The target is a TlpA family protein disulfide reductase from Bacteroidota.

Target sequence: MKQLTFIFLSLFCFSFAASGQKSVPDVNVKSLDGQSFNLKEYTSDPDKTYILDFWATWCSPCKKELDAISDYYEDWQAEYNVELIAVTIDNQRALPKVPGIVETKGWEYTIFAGNEEAMRTAFNFQTIPQTVIVKNGLIIFEHNGYVPGDEEELEEVMAKAKGGE

Starting nanobody, numbered sequentially along its chain: QVQLQESGGGLVQPGGSLRLSCAASGRTFSNYHMSWFRQAPGKEREFVAVALSSGGRTFYADSVQGRFTVSRDDAKNTVYLQMNSLKPEDTAVYYCAIGRYFNSLASFKYWGQGTQVTVSS

Folding the sequences together gives this model.
């Protein structure tokens, strides 16, 4: 009886740790025009779902993921009230290439630039693409890498977030 | 046919105030970002402020933070810019811009014709 009570408290602690969603980090990014935006504040609308997609111009799987999402994105906006924020981690030398790539690809995403080290530290990732879904100021989903079809899981997460209200 | 019309520009002394308005017509823009940009003579067009599509969230260029306030009235399909403590450096043509996403000047599909603001003694 007494040992079972201690074990149950530990199991409840594990349950909280297993559901321990992190808040969006208090970190700044810049528009392509160089204006500073705080990501925590930008993603604070409780009625919206946000996809943060960390990418770079040199990252082929990042661009494949963003291309694949572009086929569904308008439908996702209508169904889930989602905003995809593509945060490039390109350095100062490569950053000027971003507008041309976005225009050529026809991507209708919000585009910010983030400092690479700051983004890796704040969002705790080593490699890109890194995909993060935010709802109610909380990170509810994280995925590293991309293979074709991974975007289907993004829709499942958004559907659960919509229904879980 | 979408049209954006700015108003409220003019000549003002340093330290003065102006309120710009931009009335949009032709469709509803409640799910769009409503922004202000400005262009001084011989300079590139630059971001001033944005009222995001929802949640009452606003963002400002560093040069105007604390002096300018952007707001929107979705029922009137209108965005406003209250400009306080005006400086000669604020002299520019001010444009409203409306778009669904935020990546570059090209991402703003709808632009007004601009209104002149001149700050001079």

All structures and binding changes here are computed by a model, not measured.

## Variant 1: position 101

We put tryptophan in place of the binder's Tyr101, a CDR3 residue that rests against target Glu108 and Tyr109. The predicted call: worse. The model finds no reliable arrangement for the complex. The larger double ring may fit poorly where tyrosine lies.

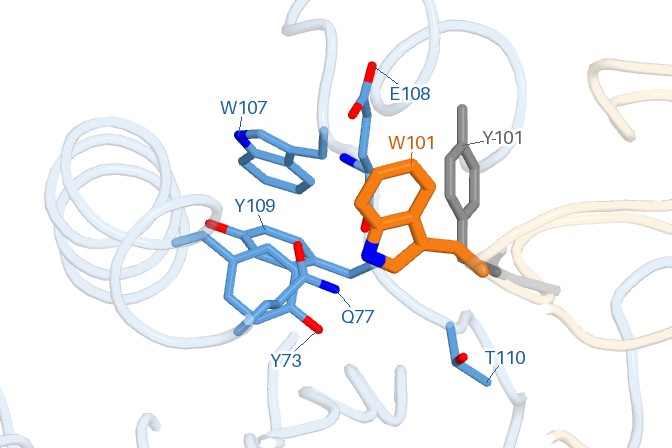
Tryptophan (orange) in place of Tyr101 (gray), with target residues including Glu108, Tyr109 and Thr110 in blue. The close-ups each come from a single predicted structure, whose polar contacts are dashed; the discussion ignores those that don't recur across predictions.

## Variant 2: position 33

Binder His33, in CDR1, grazes target Tyr42 and Glu83. If arginine is tested in its place, it is expected to come out far behind the parent sequence. No dependable binding mode emerges. Arginine could in principle pair with Glu83, but its length and charge may be hard to accommodate.

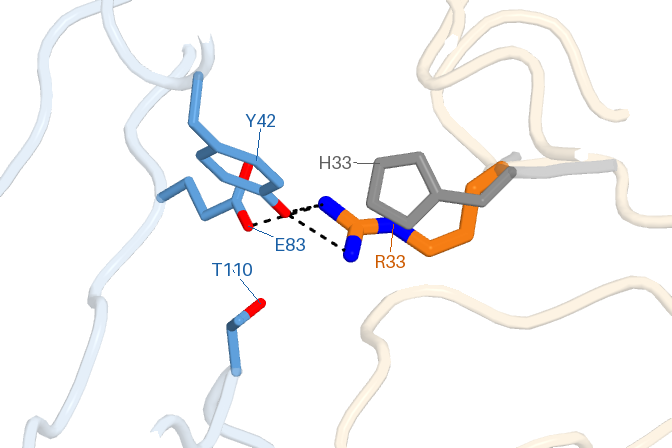
Arginine in place of His33, with target Tyr42, Glu83 and Thr110.

## Variant 3: position 102

The binder receives histidine in place of Phe102. This CDR3 residue lies against target Thr110, and its backbone hydrogen-bonds to Thr110 and to the backbone of Ile111. What follows for predicted binding is severe impairment, and the binder's placement becomes uncertain. Histidine has the same backbone groups, so its smaller, more polar ring is the likely cause.

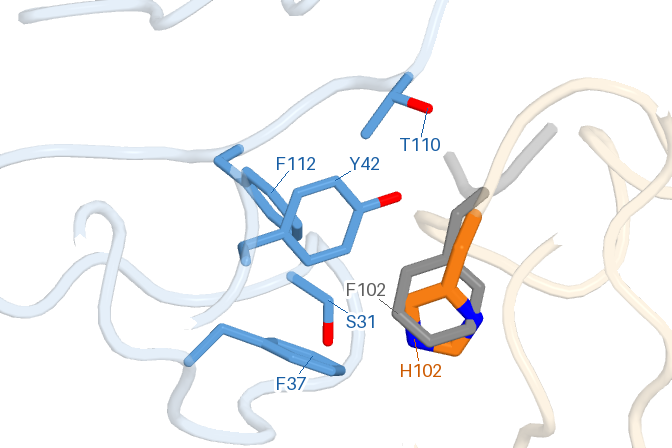
Histidine in place of Phe102, with target Phe37, Tyr42 and Thr110.

## Variant 4: position 58

Lysine goes in place of Thr58, a CDR2 residue that only brushes target Glu41. The computed call: worse. The lysine makes no lasting contact with the target, so a nearby acid does not guarantee a salt bridge. The contacts do not explain the loss.

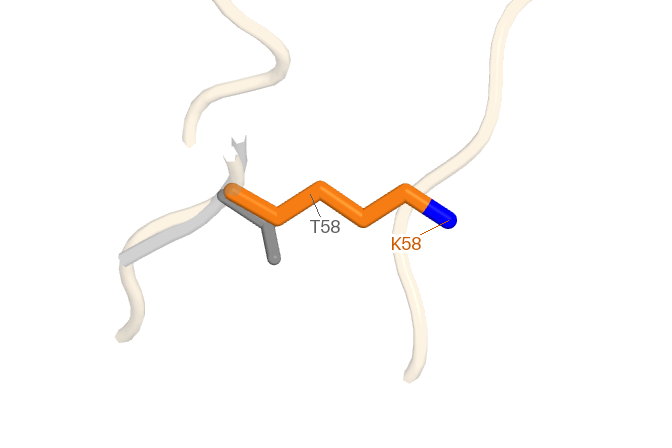
Lysine in place of Thr58, with no target residue near enough to draw.

## Variant 5: position 52

Leu52, in CDR2, sits against target Tyr42. If tyrosine takes its place, predicted binding should fall far behind that of the parent sequence. The model cannot settle on a complex. A long, rigid ring probably cannot reproduce the fit of a compact, branched leucine.

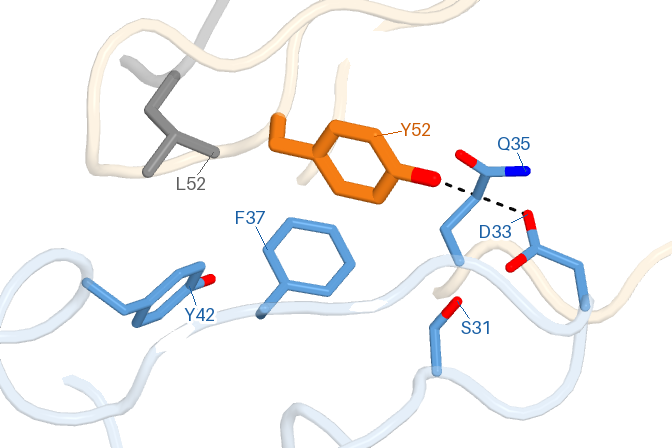
Tyrosine in place of Leu52, with target Gln35, Phe37 and Tyr42.

## Variant 6: position 50

The binder takes glutamate in place of Val50, a CDR2 residue in marginal contact with target Phe37. The modelled consequence is a large impairment, with no trustworthy placement of the binder. A carboxylate beside a hydrophobic ring would probably lose water without gaining a partner.

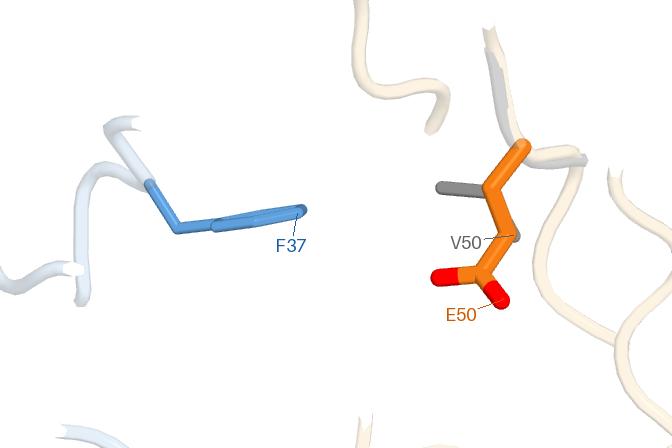
Glutamate in place of Val50, overlaid on the parent's pose, with target Phe37.

## Variant 7: position 52

Next comes methionine in place of Leu52, the CDR2 contact with target Tyr42. The predicted call: far worse. The complex is poorly defined. Since both methionine and tyrosine fare badly, this position seems to need leucine's shape as well as its hydrophobicity.

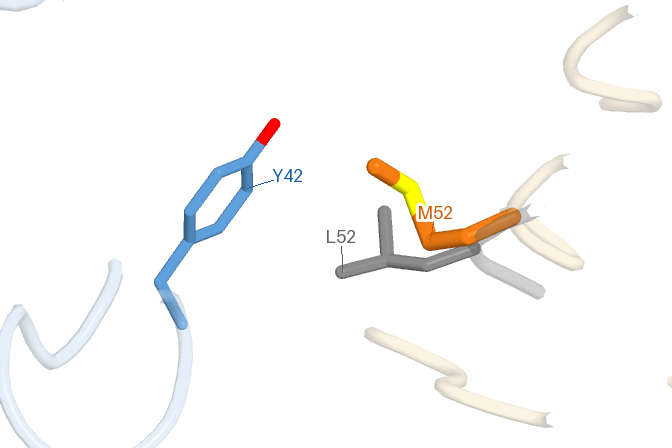
Methionine in place of Leu52, with target Tyr42.

## Variant 8: position 53

Ser53, in CDR2, just reaches target Lys48. If lysine is tested in its place, it is predicted to finish far behind the parent sequence. No convincing complex forms in the model. Repulsion between the two lysines is a plausible reason, as is crowding by the longer side chain.

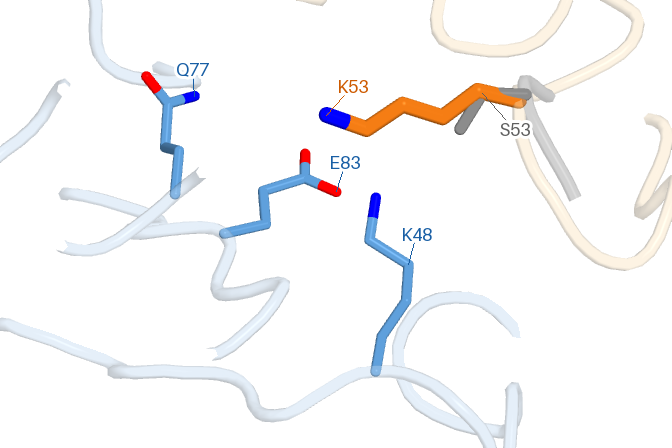
Lysine in place of Ser53, overlaid on the parent's pose, with target Lys48, Gln77 and Glu83.

## Variant 9: position 54

We change CDR2 with arginine in place of Ser54, which hydrogen-bonds to target Asp45. What follows for computed binding is impairment. The geometry is too uncertain to assign new contacts. A short hydroxyl may suit the distance to Asp45 better than a long cation, especially with target Lys48 nearby.

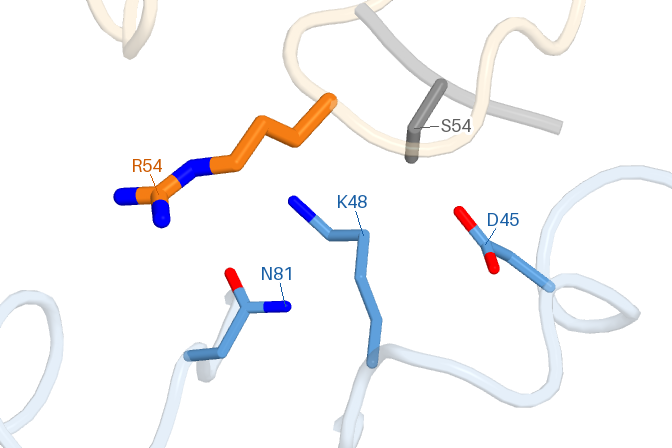
Arginine in place of Ser54, with target Asp45, Lys48 and Asn81.

## Variant 10: position 32

Aspartate goes in place of Tyr32, a CDR1 residue with no persistent target contact. The predicted call: better, and this variant becomes the parent sequence.

Asp32 makes no stable contact either, but binder His33 gains a hydrogen bond to target Glu83, and binder Tyr101 now meets target Thr110. The benefit appears indirect, perhaps through a change in how the loops settle.

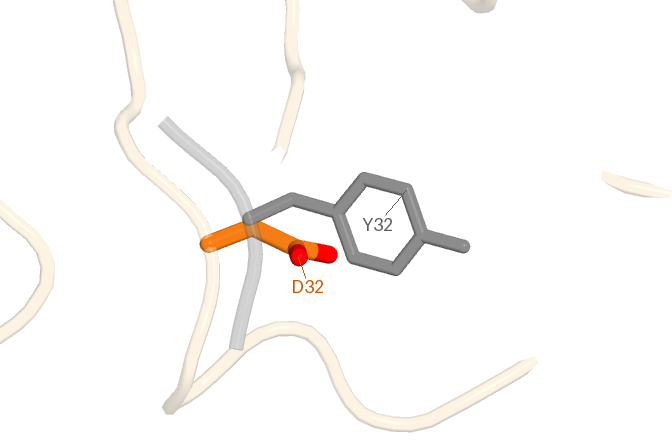
Aspartate in place of Tyr32, with no target residue near enough to draw.

## Variant 11: position 103

Asn103, in CDR3, touches target Ile111 and hydrogen-bonds to the backbone of target Tyr109. If serine is tested in its place, it is expected to come out ahead of the parent sequence. The mutation is carried forward with Asp32.

Ser103 keeps only the Ile111 contact. Binder Phe102 trades target Tyr42 for Ser31, and the contacts gained with Asp32 disappear. A smaller residue may sit more easily against this strand, but the contacts alone do not explain the gain.

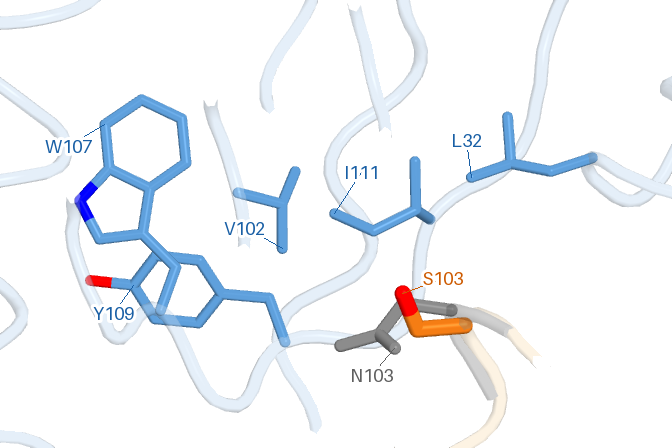
Serine in place of Asn103, with target Leu32, Tyr109 and Ile111.

## Variant 12: position 33

The binder receives tyrosine in place of His33, which at this stage only skims target Tyr42 and Glu83. What follows for predicted binding is enhancement, and Tyr33 joins the parent sequence.

The tyrosine leans on target Glu83 and hydrogen-bonds to both Glu83 and Lys48. Its ring probably holds the hydroxyl, which can both donate and accept, within reach of this charged pair. Elsewhere, binder Phe47 gains contact with target Phe37, the backbone of binder Asp62 bonds to target Gln35, and the hydrogen bond to target Asp45 passes from binder Ser54 to Ser53.

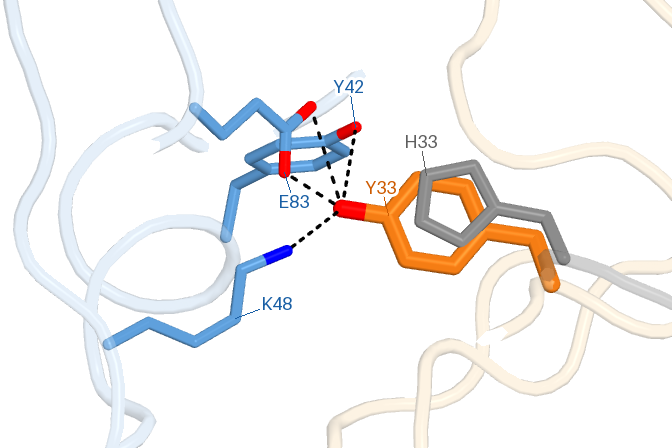
Tyrosine in place of His33, with target Tyr42, Lys48 and Glu83.

## Variant 13: position 101

We put lysine in place of Tyr101, which now lies along target Glu108, Tyr109 and Thr110. The computed call: worse.

Lysine keeps those neighbors and adds a salt bridge to Glu108. Binder Tyr60 and Ser103 gain hydrogen bonds, while the contacts recently gained by binder Phe47, Ser53 and Asp62 are lost. Taken with the tryptophan result, this suggests that a ring of tyrosine's size is worth more here than a charge pair.

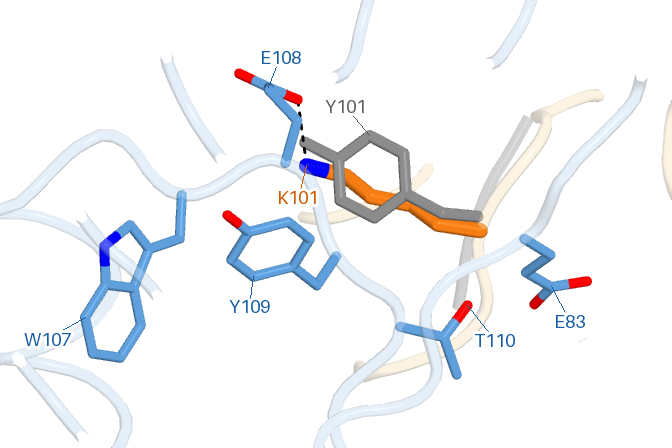
Lysine in place of Tyr101, with target Glu108, Tyr109 and Thr110.

## Variant 14: position 59

Phe59, in CDR2, nestles against target Phe37, Glu41 and Tyr42. If leucine takes its place, the variant is predicted to trail the parent sequence by a wide margin.

Leucine still touches both aromatic residues but loses Glu41, and binder Asp62 loses its bond to target Gln35. This patch seems to need a broad, flat ring, which a smaller aliphatic group cannot replace.

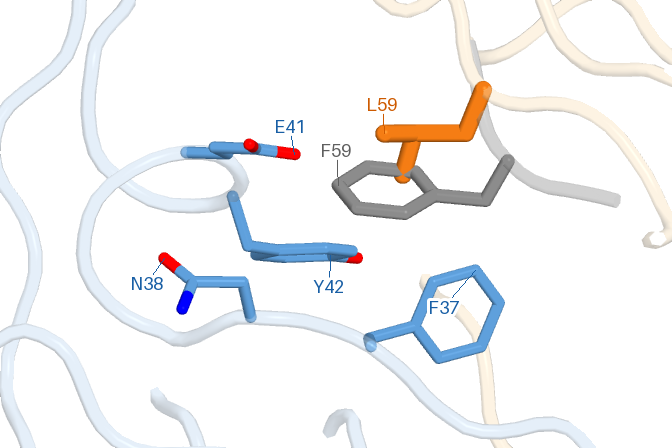
Leucine in place of Phe59, with target Phe37, Glu41 and Tyr42.

## Variant 15: position 33

The binder takes asparagine in place of Tyr33, the hydrogen-bond partner of target Lys48 and Glu83. The modelled result for binding is impairment.

Asparagine loses both bonds and merely grazes target Tyr42. The other contacts that arrived with Tyr33 revert, and binder Phe102 meets Tyr42 again. Asparagine is polar but probably too short. Since arginine also fares poorly, the position seems to favor reach combined with a rigid, neutral side chain.

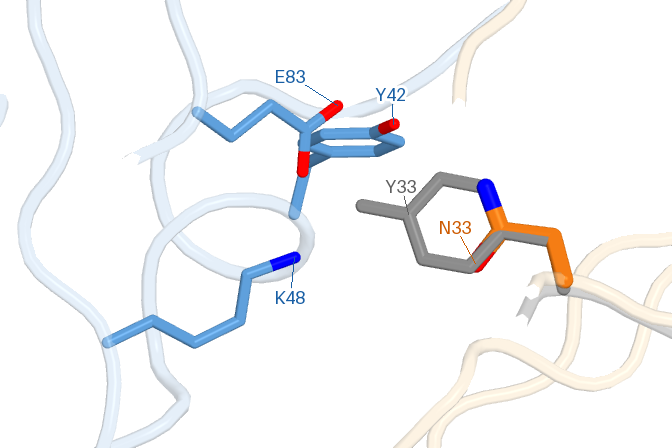
Asparagine in place of Tyr33, with target Tyr42, Lys48 and Glu83.

## Variant 16: position 102

Threonine goes in place of Phe102, which now contacts target Phe37 and Thr110 while its backbone bonds to Thr110 and Ile111. The predicted call: far worse. The model cannot place the binder with any certainty. As with histidine, losing the hydrophobic ring may remove the support that holds this backbone against the target strand.

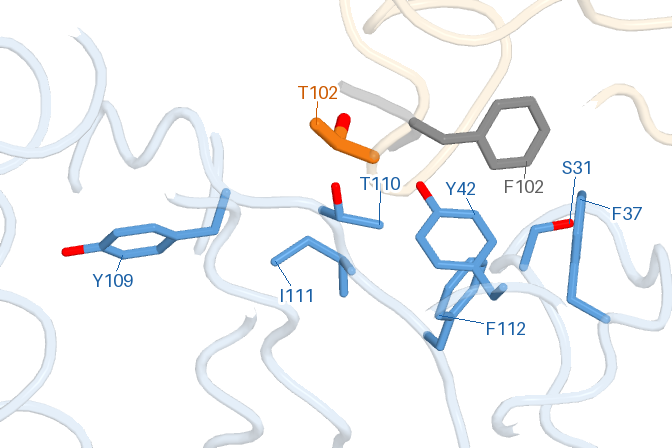
Threonine in place of Phe102, with target Phe37, Thr110 and Ile111.

## Variant 17: position 102

Now consider arginine in place of Phe102, the CDR3 partner of target Phe37, Thr110 and Ile111. If tested, it is expected to land far behind the parent sequence.

The binder shifts, and arginine lies against target Glu108, forming a salt bridge and a hydrogen bond to its backbone. The original contacts of position 102 vanish. Binder Tyr101 takes over the backbone bond to Thr110 but leaves target Glu108 and Tyr109. The new charge pair apparently cannot make up for the hydrophobic anchor.

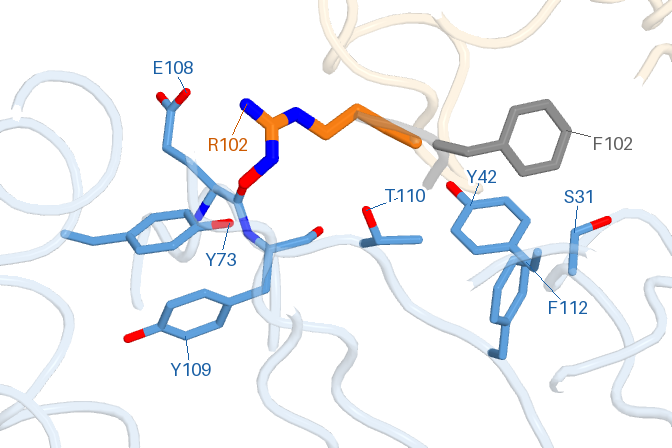
Arginine in place of Phe102, with target Glu108, Tyr109 and Thr110.

## What the target asks of a binder

The best design carries aspartate in place of Tyr32, tyrosine in place of His33 and serine in place of Asn103. It is predicted to bind far better than the starting nanobody, and its interface is modelled with confidence.

Final sequence: QVQLQESGGGLVQPGGSLRLSCAASGRTFSNDYMSWFRQAPGKEREFVAVALSSGGRTFYADSVQGRFTVSRDDAKNTVYLQMNSLKPEDTAVYYCAIGRYFSSLASFKYWGQGTQVTVSS

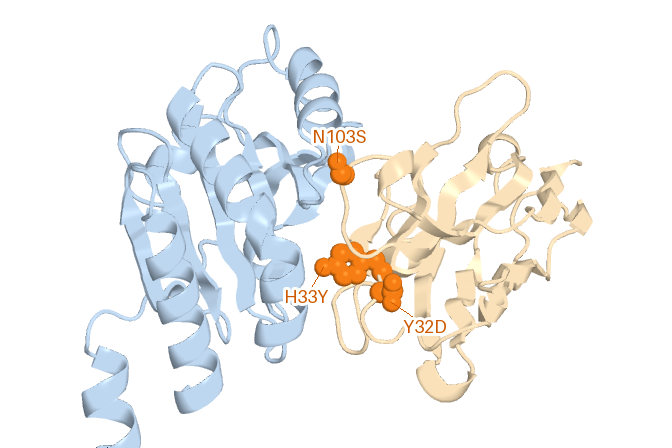
The final complex, with the target in pale blue, the binder in pale orange and the mutated side chains as orange spheres.

The predictions favor closely fitted hydrophobic side chains at the center of the interface. Binder Phe47, Leu52 and Phe59 cover the patch around target Phe37 and Tyr42, with leucine preferred at 52 and a ring at 59. In CDR3, Tyr101 and Phe102 lie along target residues 108 to 111, where phenylalanine appears to support backbone pairing.

Around this center, the predictions favor hydroxyl groups: binder Tyr33 to reach target Lys48 and Glu83, and small serines at 53 and 54 near target Asp45. They also prefer serine to asparagine at binder position 103, and aspartate to tyrosine at 32, outside the direct contacts.

The changes to avoid, according to the model, are reshaping the central side chains, placing an acid beside target Phe37, and adding lysine or arginine simply because a target acid is close. Every such cation tried lowers predicted binding, even when a salt bridge forms.